A tryptophan on a β-strand, with methionine, isoleucine and other aromatic side chains nearby, marks the binding site on the target, the Activator of Hsp90 ATPase homologue 1/2-like C-terminal domain-containing protein of Amycolatopsis taiwanensis. The starting design is a three-helix minibinder of 64 residues. All structures and binding outcomes here are computational predictions, not measurements.

Target sequence: MSEDLTVIHIDQFYAHRPATVWRALTEPELISRWLMPVENFRLEVGHKYTMRGTPMPAAEFSGTVAAEILAIDPERLLRISWQDAAHQAPGRFTITWRLEPEGTGTRMFLEHEGFDPDLPQHLRSREIMSDGWQRIQRQLGEALATI

Starting binder: MLEEELEVFKKLGRNPQARRYFLEFLAFKKRMKRKGRTKETFTKAERDEFYLMIDTLIFILMPN

Predicted complex (target, then binder):
Amino acid sequence: MSEDLTVIHIDQFYAHRPATVWRALTEPELISRWLMPVENFRLEVGHKYTMRGTPMPAAEFSGTVAAEILAIDPERLLRISWQDAAHQAPGRFTITWRLEPEGTGTRMFLEHEGFDPDLPQHLRSREIMSDGWQRIQRQLGEALATI
Amino acid sequence: MLEEELEVFKKLGRNPQARRYFLEFLAFKKRMKRKGRTKETFTKAERDEFYLMIDTLIFILMPN
């Protein structure tokens, strides 16, 4: 079966209960430990918030990512949109975290959607971002250990 | 090399893939300038590539 190149799929086991992993995905102080500091975050479908990075003019990064919460199933699913706040079009990317109990721990599935595999730059970006997500998932594991 | 570019390279460290990608982005911007493009005059394809590369760089540059 061919790999779906419109999406990044990654899963990772964490030796923590789903409720604990959920806290790391949804509490601002915990999000800042593994992903990015957030501003104006509320766990509510339709709520828009921002993630704060460092402006990098040569990379054309404004320093702010805009996000909107698209779906919530408590302790099971969080879905958001993602784009640079300076980009004036609707967000291209949708990111979904899904949690399933596995033993006394959790298996987390990540989906990052929004790639057009007919465009070579999209294929390249998908590969780079997939590697980035593997690093971010390790950071989430480290953050979970501090709870 | 501009100071702004050096700051990005410092953040990229010794990651060859990331450094090559940033150079590709800089080359893209130089091509757009030679064509007389601004962000307001990019074609649809040019705009898509521009913002995709920025999004990719954000992932590369996210703090650890």

Binder helix 3 places Ile58 and Phe59 against this tryptophan, target Trp82. Helix 1 lies along target Met56 to Ala58, and helix 2 reaches target Glu60 and Arg124. Each design is built on and compared with the parent, the best binder up to that point.

## Design 1

What p.Phe22Val/p.Phe50Lys does to predicted binding is weaken it sharply. Binder Phe22 rests on target Ala58 and Ala59, whereas the shorter valine makes no lasting contact. Binder Lys50 replaces aromatic packing against target Glu60 with a salt bridge. The new charge pair apparently cannot make up for two lost rings, although their separate contributions are unresolved.

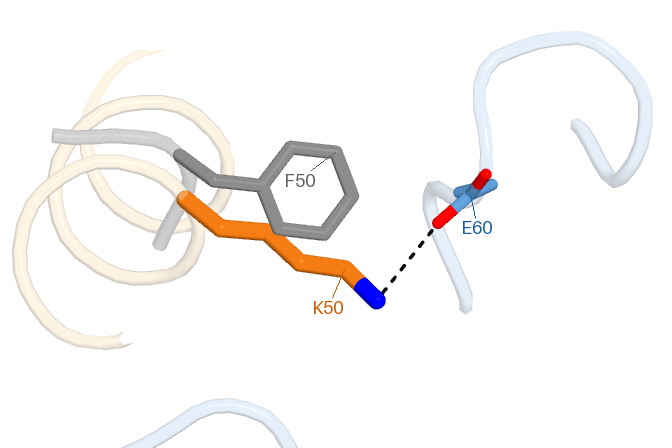
Binder p.Phe50Lys is shown beside target Glu60, with the old side chain in gray, the new one in orange and the target in blue. Here and below, any dashes link polar atoms that lie close in one sampled model; the text counts only contacts that most of the models share.

## Design 2

Here p.Tyr21Arg/p.Phe22Trp/p.Glu24Gln lowers predicted binding. Binder Arg21 still hydrogen-bonds to target Gln121 and Ser125 but no longer lies against Arg124, and binder Gln24 gives up the salt bridge to that same arginine. Binder Trp22 retains both alanine contacts. Adding a positive charge while removing a negative one probably suits target Arg124 poorly.

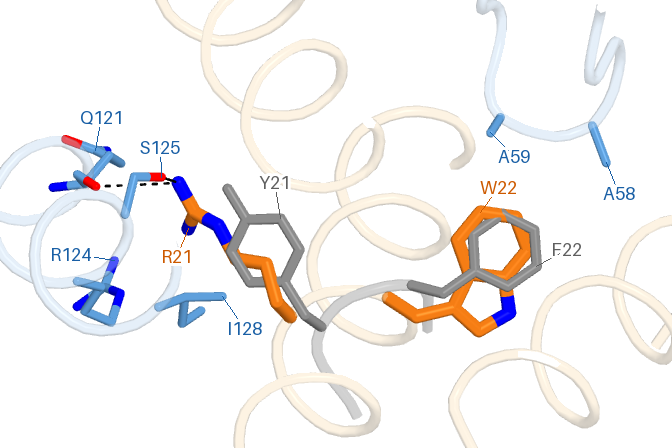
Binder p.Tyr21Arg/p.Phe22Trp is shown with target Ala58, Ala59, Gln121, Arg124, Ser125 and Ile128.

## Design 3

With p.Thr56Ile/p.Met62His installed, the design is predicted to be a roughly equivalent binder, and the parent is retained. Binder Ile56 loses the hydrogen bond to target Ser125 but gains nonpolar contact with Phe93, Phe115 and Met129. Binder His62 leaves target Leu35 and Ile136 and hydrogen-bonds to the Thr54 backbone. These gains and losses may offset each other.

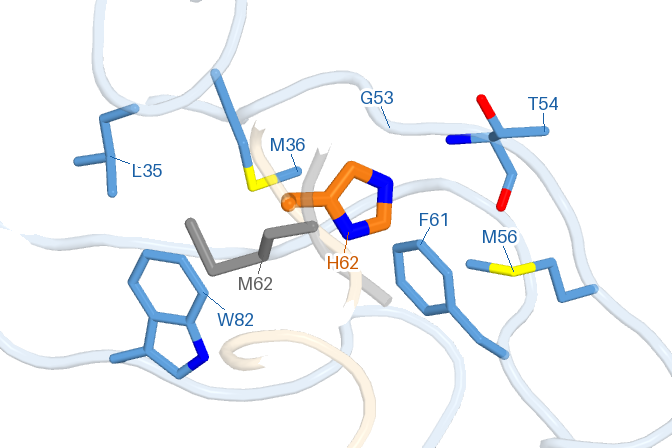
Binder p.Met62His is shown among target residues including Leu35, Met36, Gly53, Thr54 and Phe61.

## Design 4

The binder is changed by p.Phe22Tyr/p.Glu24Arg/p.Thr56Met. What follows for modelled binding is severe impairment. Binder Arg24 puts a like charge beside target Arg124 in place of a salt bridge, binder Tyr22 only grazes target Ala58, and the new methionine loses the hydrogen bond to target Ser125. Repulsion is a plausible cause, but all three changes may contribute.

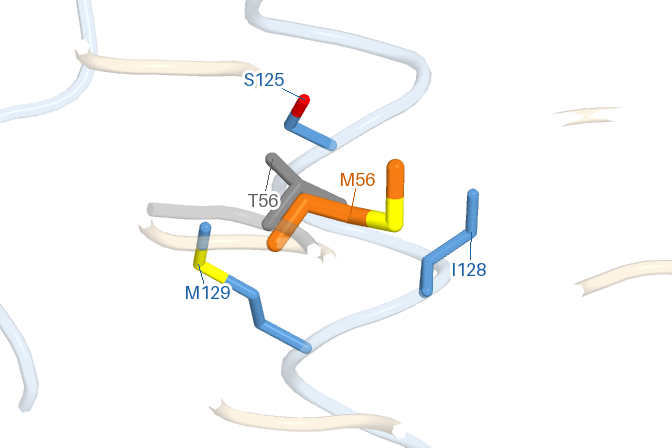
Binder p.Thr56Met is shown next to target Ser125, Ile128 and Met129.

## Design 5

Set against the parent, the p.Ile54Val/p.Pro63Ser variant shows superior predicted binding. Binder Pro63 scarcely reaches target Gln139, whereas Ser63 sits against target Gly132, Arg135 and Ile136 and hydrogen-bonds to Arg135 through both backbone and side chain. Binder Phe59 gives up its own bond to that arginine. Binder Val54 touches target Glu60 as isoleucine does, so the contacts point to the small, polar serine without isolating it. Both substitutions enter the parent.

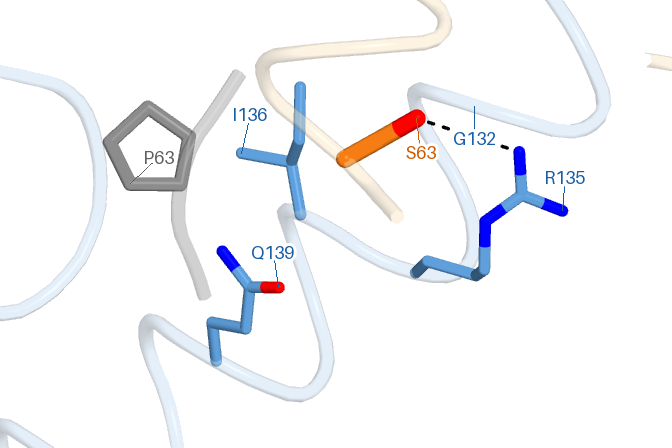
Binder p.Pro63Ser is shown with target Gly132, Arg135, Ile136 and Gln139, the old binder superposed on the new pose.

## Design 6

The binder with p.Lys11Asn/p.Glu49Thr/p.Ser63Asp is expected to bind about as avidly as the parent, which stays in place. Binder Asn11 keeps contact with target Met56, while binder Thr49 largely withdraws from target Gln121. Binder Asp63 exchanges serine's hydrogen bonds and broader packing for a salt bridge to target Arg135, which may compensate.

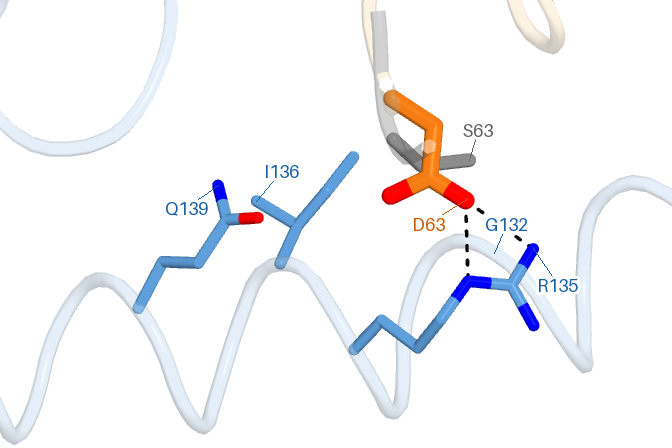
Binder p.Ser63Asp is shown near target Gly132, Arg135, Ile136 and Gln139.

## Design 7

What p.Glu5Arg/p.Leu57Ile does to predicted binding is leave it essentially as is. Binder Arg5 and Ile57 only brush target Ala58 and Ala59, respectively, where the original residues pack closely, and binder Val8 gains contact with target Ala59. The loosened contacts seem dispensable or replaceable. Neither substitution is kept.

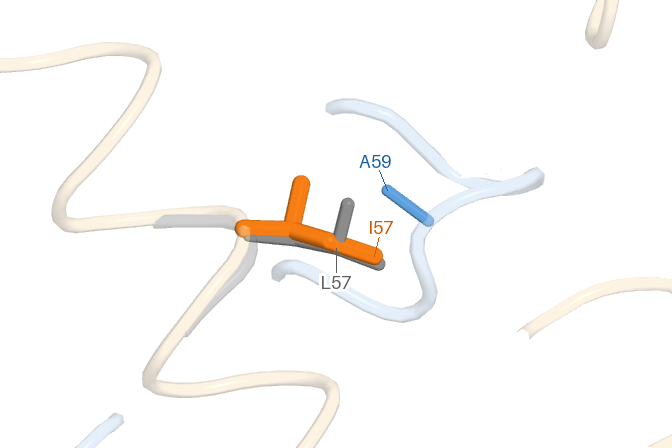
Binder p.Leu57Ile is shown beside target Ala59.

## Design 8

Here p.Glu4Gln/p.Phe25Glu lowers computed binding. Binder Gln4 preserves the contact with target Pro57. Binder Glu25 still meets target Ala59, but it brings a carboxylate close to target Glu60, which the phenyl ring covers in the parent. Lost packing and charge repulsion at this position are the likeliest explanation.

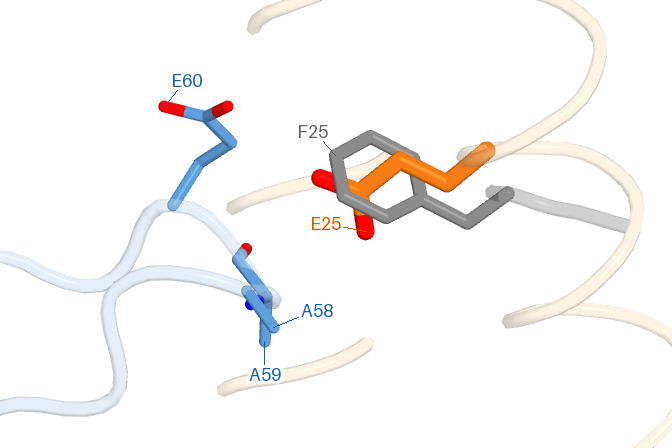
Binder p.Phe25Glu is shown with target Ala58, Ala59 and Glu60.

## Design 9

With p.Tyr21Phe/p.Asp48Glu/p.Met62Ile installed, the design is predicted to be a superior binder. Binder Phe21 covers target Arg124 and Ile128 as tyrosine does, suggesting that the hydroxyl is unnecessary. Binder Ile62 stays on target Met36, trades Leu35 and Trp82 for Ile136, and uses its backbone to hydrogen-bond to Gln139. Binder Tyr51 also gains a bond to the target Ala86 backbone. Binder Glu48 loses polar links to target Arg92 and His122, which does not explain a gain. All three substitutions pass into the parent, with no single one proven responsible.

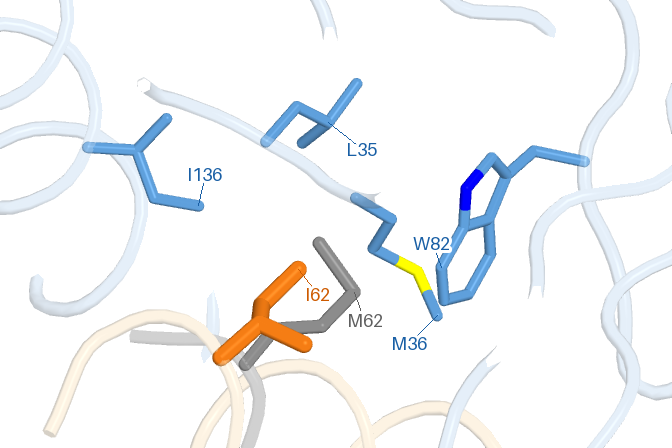
Binder p.Met62Ile is shown among target Leu35, Met36, Trp82 and Ile136.

## Design 10

The binder is changed by p.Val8Phe/p.Phe21Arg/p.Met53Tyr, and predicted binding is impaired. Binder Arg21 hydrogen-bonds to target Gln121 and Ser125 but sets a positive charge near Arg124, and binder Tyr53 loses methionine's hold on target Gln121. These costs appear to outweigh the added reach of binder Phe8 to target Ala59.

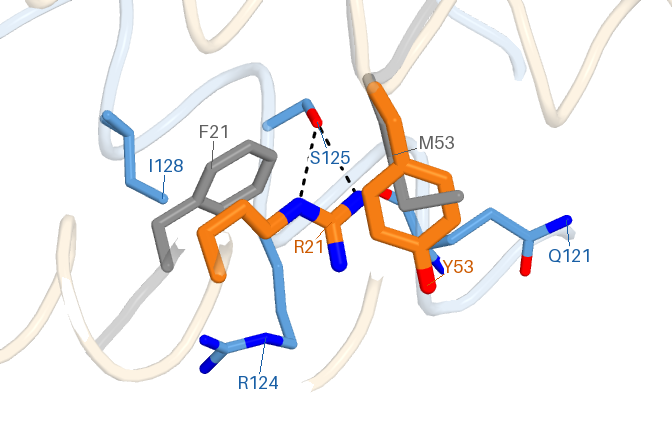
Binder p.Phe21Arg/p.Met53Tyr is shown with target Gln121, Arg124, Ser125 and Ile128.

## Design 11

The p.Thr56Asn/p.Leu61Met variant is compared with the parent, and its modelled binding is inferior. Binder Asn56 keeps the hydrogen bond to target Ser125 but loses Ile128, while binder Met61 gains packing against target Met56 and Phe61. Since isoleucine at binder position 56 is tolerated in design 3, a compact, branched shape may matter more than the hydrogen bond.

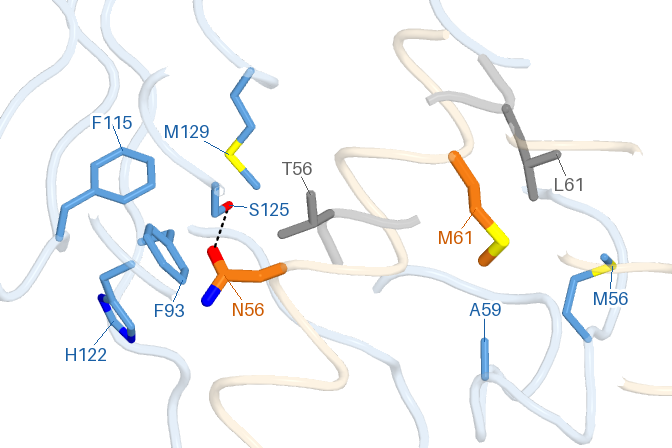
Binder p.Thr56Asn/p.Leu61Met is shown with target residues including Met56, Phe93, Ser125 and Met129.

## Design 12

The binder with p.Phe21Asp/p.Phe50Trp/p.Asp55Glu is expected to bind far less avidly than the parent. Binder Asp21 forms a salt bridge with target Arg124, but the ring's packing disappears, as does the bridge from binder Glu24. Binder Trp50 stays on target Glu60, and binder Glu55 keeps the bond to the target Asp84 backbone while adding one to Trp82. The clearest loss is thus at position 21, though the larger residues may also fit poorly.

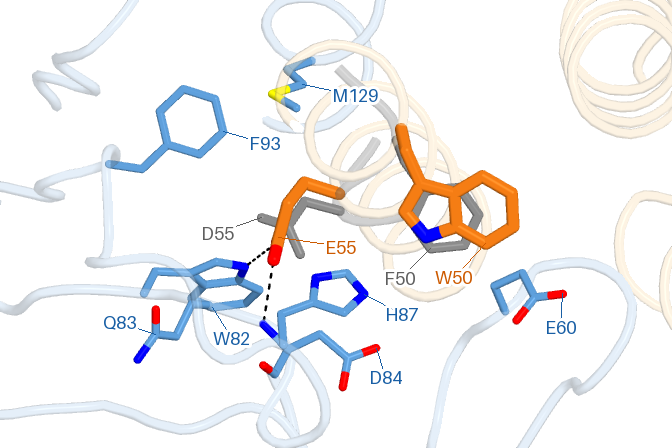
Binder p.Phe50Trp/p.Asp55Glu is shown with target residues including Glu60, Trp82, Gln83, Asp84 and Phe93.

## Design 13

What p.Phe21Leu/p.Ser63Pro does to computed binding is weaken it greatly. Binder Leu21 reaches target Ile128 but not Arg124. Binder Pro63 loses serine's contacts with target Gly132, Arg135 and Ile136, and the backbone bond from binder Ile62 to target Gln139 also goes. Proline's rigid ring may keep the end of helix 3 from seating.

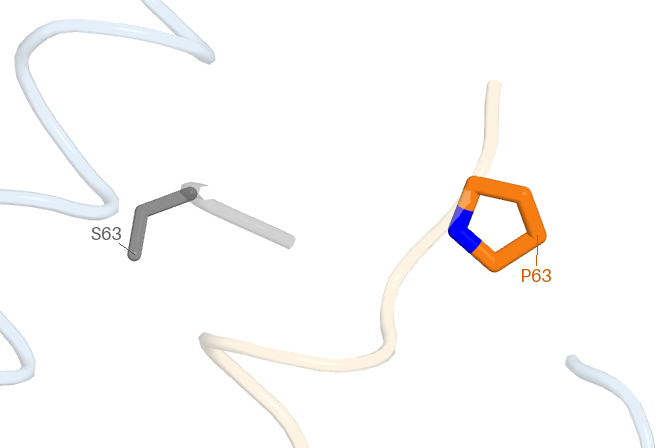
Binder p.Ser63Pro is shown with the old binder superposed on the new pose and no target residue near enough to draw.

## Design 14

Here p.Gln17Ile/p.Phe22Ile/p.Asp55Lys lowers predicted binding drastically. The variant cannot be placed reliably on the target, so its contacts are unknown. In the parent, binder Gln17 is peripheral, binder Phe22 meets target Ala58, and binder Asp55 fits against target Trp82, Gln83 and the Asp84 backbone. A long, positive lysine might disrupt that fit, but this is conjecture.

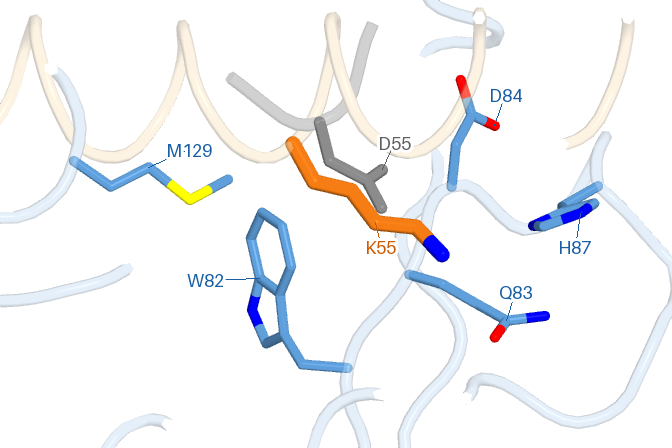
Binder p.Asp55Lys is superposed on the parent's pose, with target Trp82, Gln83, Asp84, His87 and Met129.

## Design 15

With p.Phe22Trp/p.Leu52Thr/p.Asp55His installed, the design is predicted to be a markedly inferior binder. Binder Thr52 hydrogen-bonds to target His122 but loses leucine's packing against Gln121 and Ser125, and binder His55 forfeits the bond to the target Asp84 backbone. Binder Trp22 adds target Ala59, yet helix 1 loses contacts with target Pro57 and Ala58, possibly through crowding.

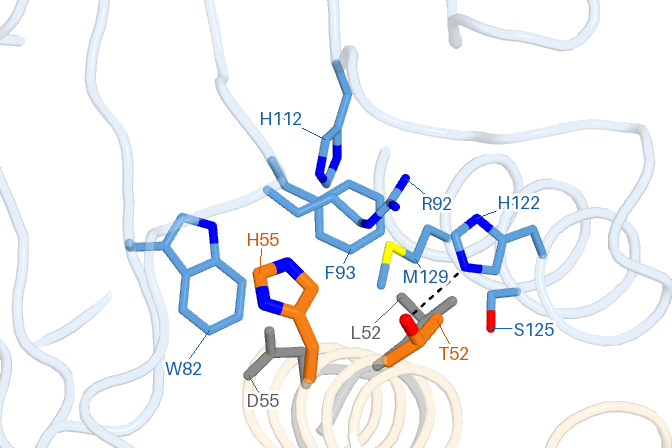
Binder p.Leu52Thr/p.Asp55His is shown with target residues including Trp82, Phe93, His122, Ser125 and Met129.

## Design 16

The binder is changed by p.Phe25Ile/p.Lys29Asn/p.Met53Val. A large loss of predicted binding follows. Binder Asn29, short and neutral, lacks lysine's salt bridge to target Glu60 and its hydrogen bond to the Ala58 backbone. Binder Ile25 also loses target Glu60, whereas binder Val53 retains target Gln121. The weakened hold around the glutamate probably dominates.

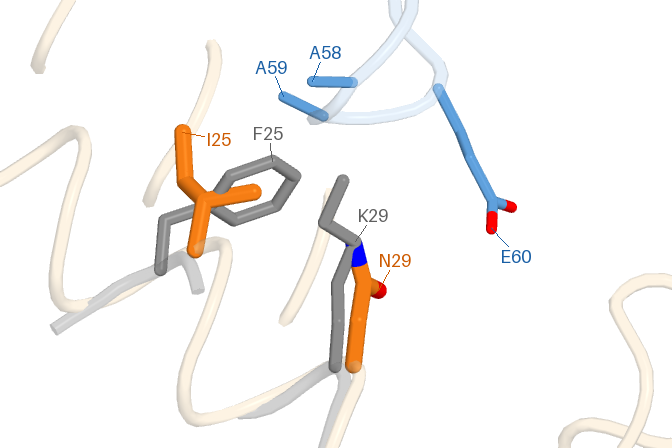
Binder p.Phe25Ile/p.Lys29Asn is shown with target Ala58, Ala59 and Glu60, the old binder superposed on the new pose.

## Design 17

Set against the parent, the p.Glu5Val/p.Phe21Trp/p.Leu61His variant shows inferior computed binding. Binder Trp21 spreads onto target Gln121 and Ser125, and binder His61 settles against target Met56. However, binder Val5 hardly reaches target Ala58, binder Tyr51 releases target Ala86, and binder Leu52 leaves target Phe93. Added bulk may shift helix 3, although these mixed changes identify no clear cause.

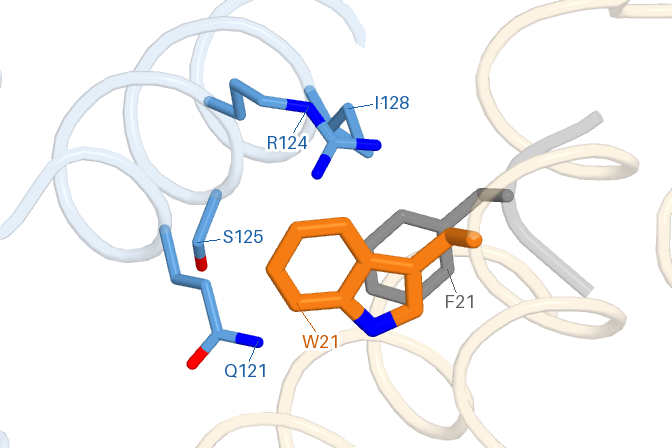
Binder p.Phe21Trp is shown beside target Gln121, Arg124, Ser125 and Ile128.

## Design 18

The binder with p.Gln17Arg/p.Phe21Leu/p.Ser63Pro is expected to bind much less avidly than the parent. As in design 13, binder Leu21 loses target Arg124 and binder Pro63 loses serine's contacts, here touching only target Gln139. Binder Arg17 adds salt bridges to target Glu127 and Asp131, but these do not rescue the other two substitutions.

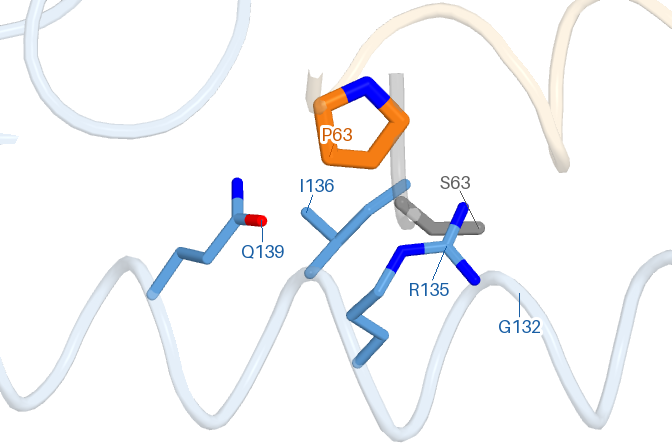
Binder p.Ser63Pro is shown near target Gly132, Arg135, Ile136 and Gln139.

## Design 19

What p.Glu48Asp/p.Val54Ile/p.Ser63Glu does to predicted binding is weaken it. Two starting residues return: binder Asp48 hydrogen-bonds to target His122, and binder Ile54 keeps target Glu60 but loses Asp84. Binder Glu63 only skims target Arg135 and Gln139, forming neither serine's hydrogen bond nor the salt bridge that aspartate makes in design 6. Glutamate may be too long for this position.

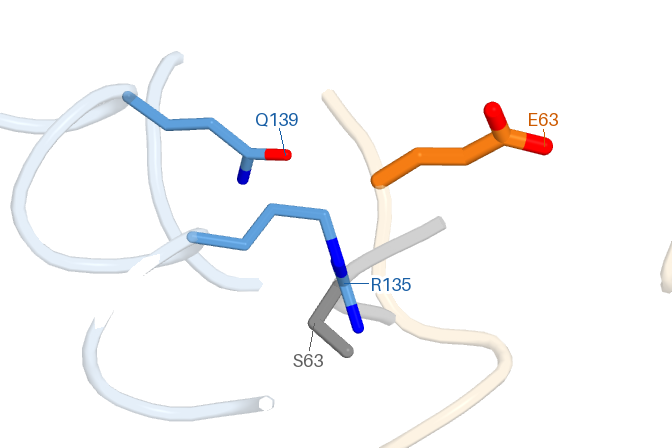
Binder p.Ser63Glu is shown with target Arg135 and Gln139, the old binder superposed on the new pose.

## Overall result and target preferences

Design 9 is the best overall, with predicted binding far above that of the starting binder and a confidently modelled interface. It carries p.Tyr21Phe/p.Asp48Glu/p.Ile54Val/p.Met62Ile/p.Pro63Ser.

Final binder: MLEEELEVFKKLGRNPQARRFFLEFLAFKKRMKRKGRTKETFTKAEREEFYLMVDTLIFILISN

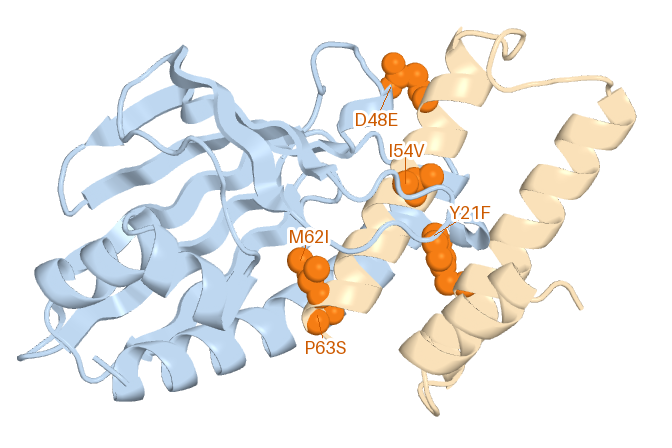
The final complex is shown with the target in pale blue, the binder in pale orange and the side chains that differ from the start as orange spheres.

Because every design combines substitutions, preferences at single positions are inferences. On binder helix 3, the predictions favor a largely nonpolar face of Leu52, Ile58, Phe59 and Ile62 against target Met36, Trp82, Phe93 and Ile136, although binder positions 58 and 59 are never varied. Within that face they favor Val54, a short Asp55 bonded to the target backbone, and a β-branched residue at 56. At binder position 63 they favor a small partner for target Arg135, namely serine, with aspartate tolerated.

On binder helix 2, the predictions favor phenylalanine at 21 over target Arg124 and Ile128, and at 22 and 25 along target Ala58 to Glu60. Complementary charges flank these rings, with binder Glu24 facing target Arg124 and binder Lys29 facing target Glu60. The predictions disfavor new like charges beside those two target residues, smaller or bulkier replacements for the three rings, larger side chains at binder position 55, and proline or glutamate at binder position 63.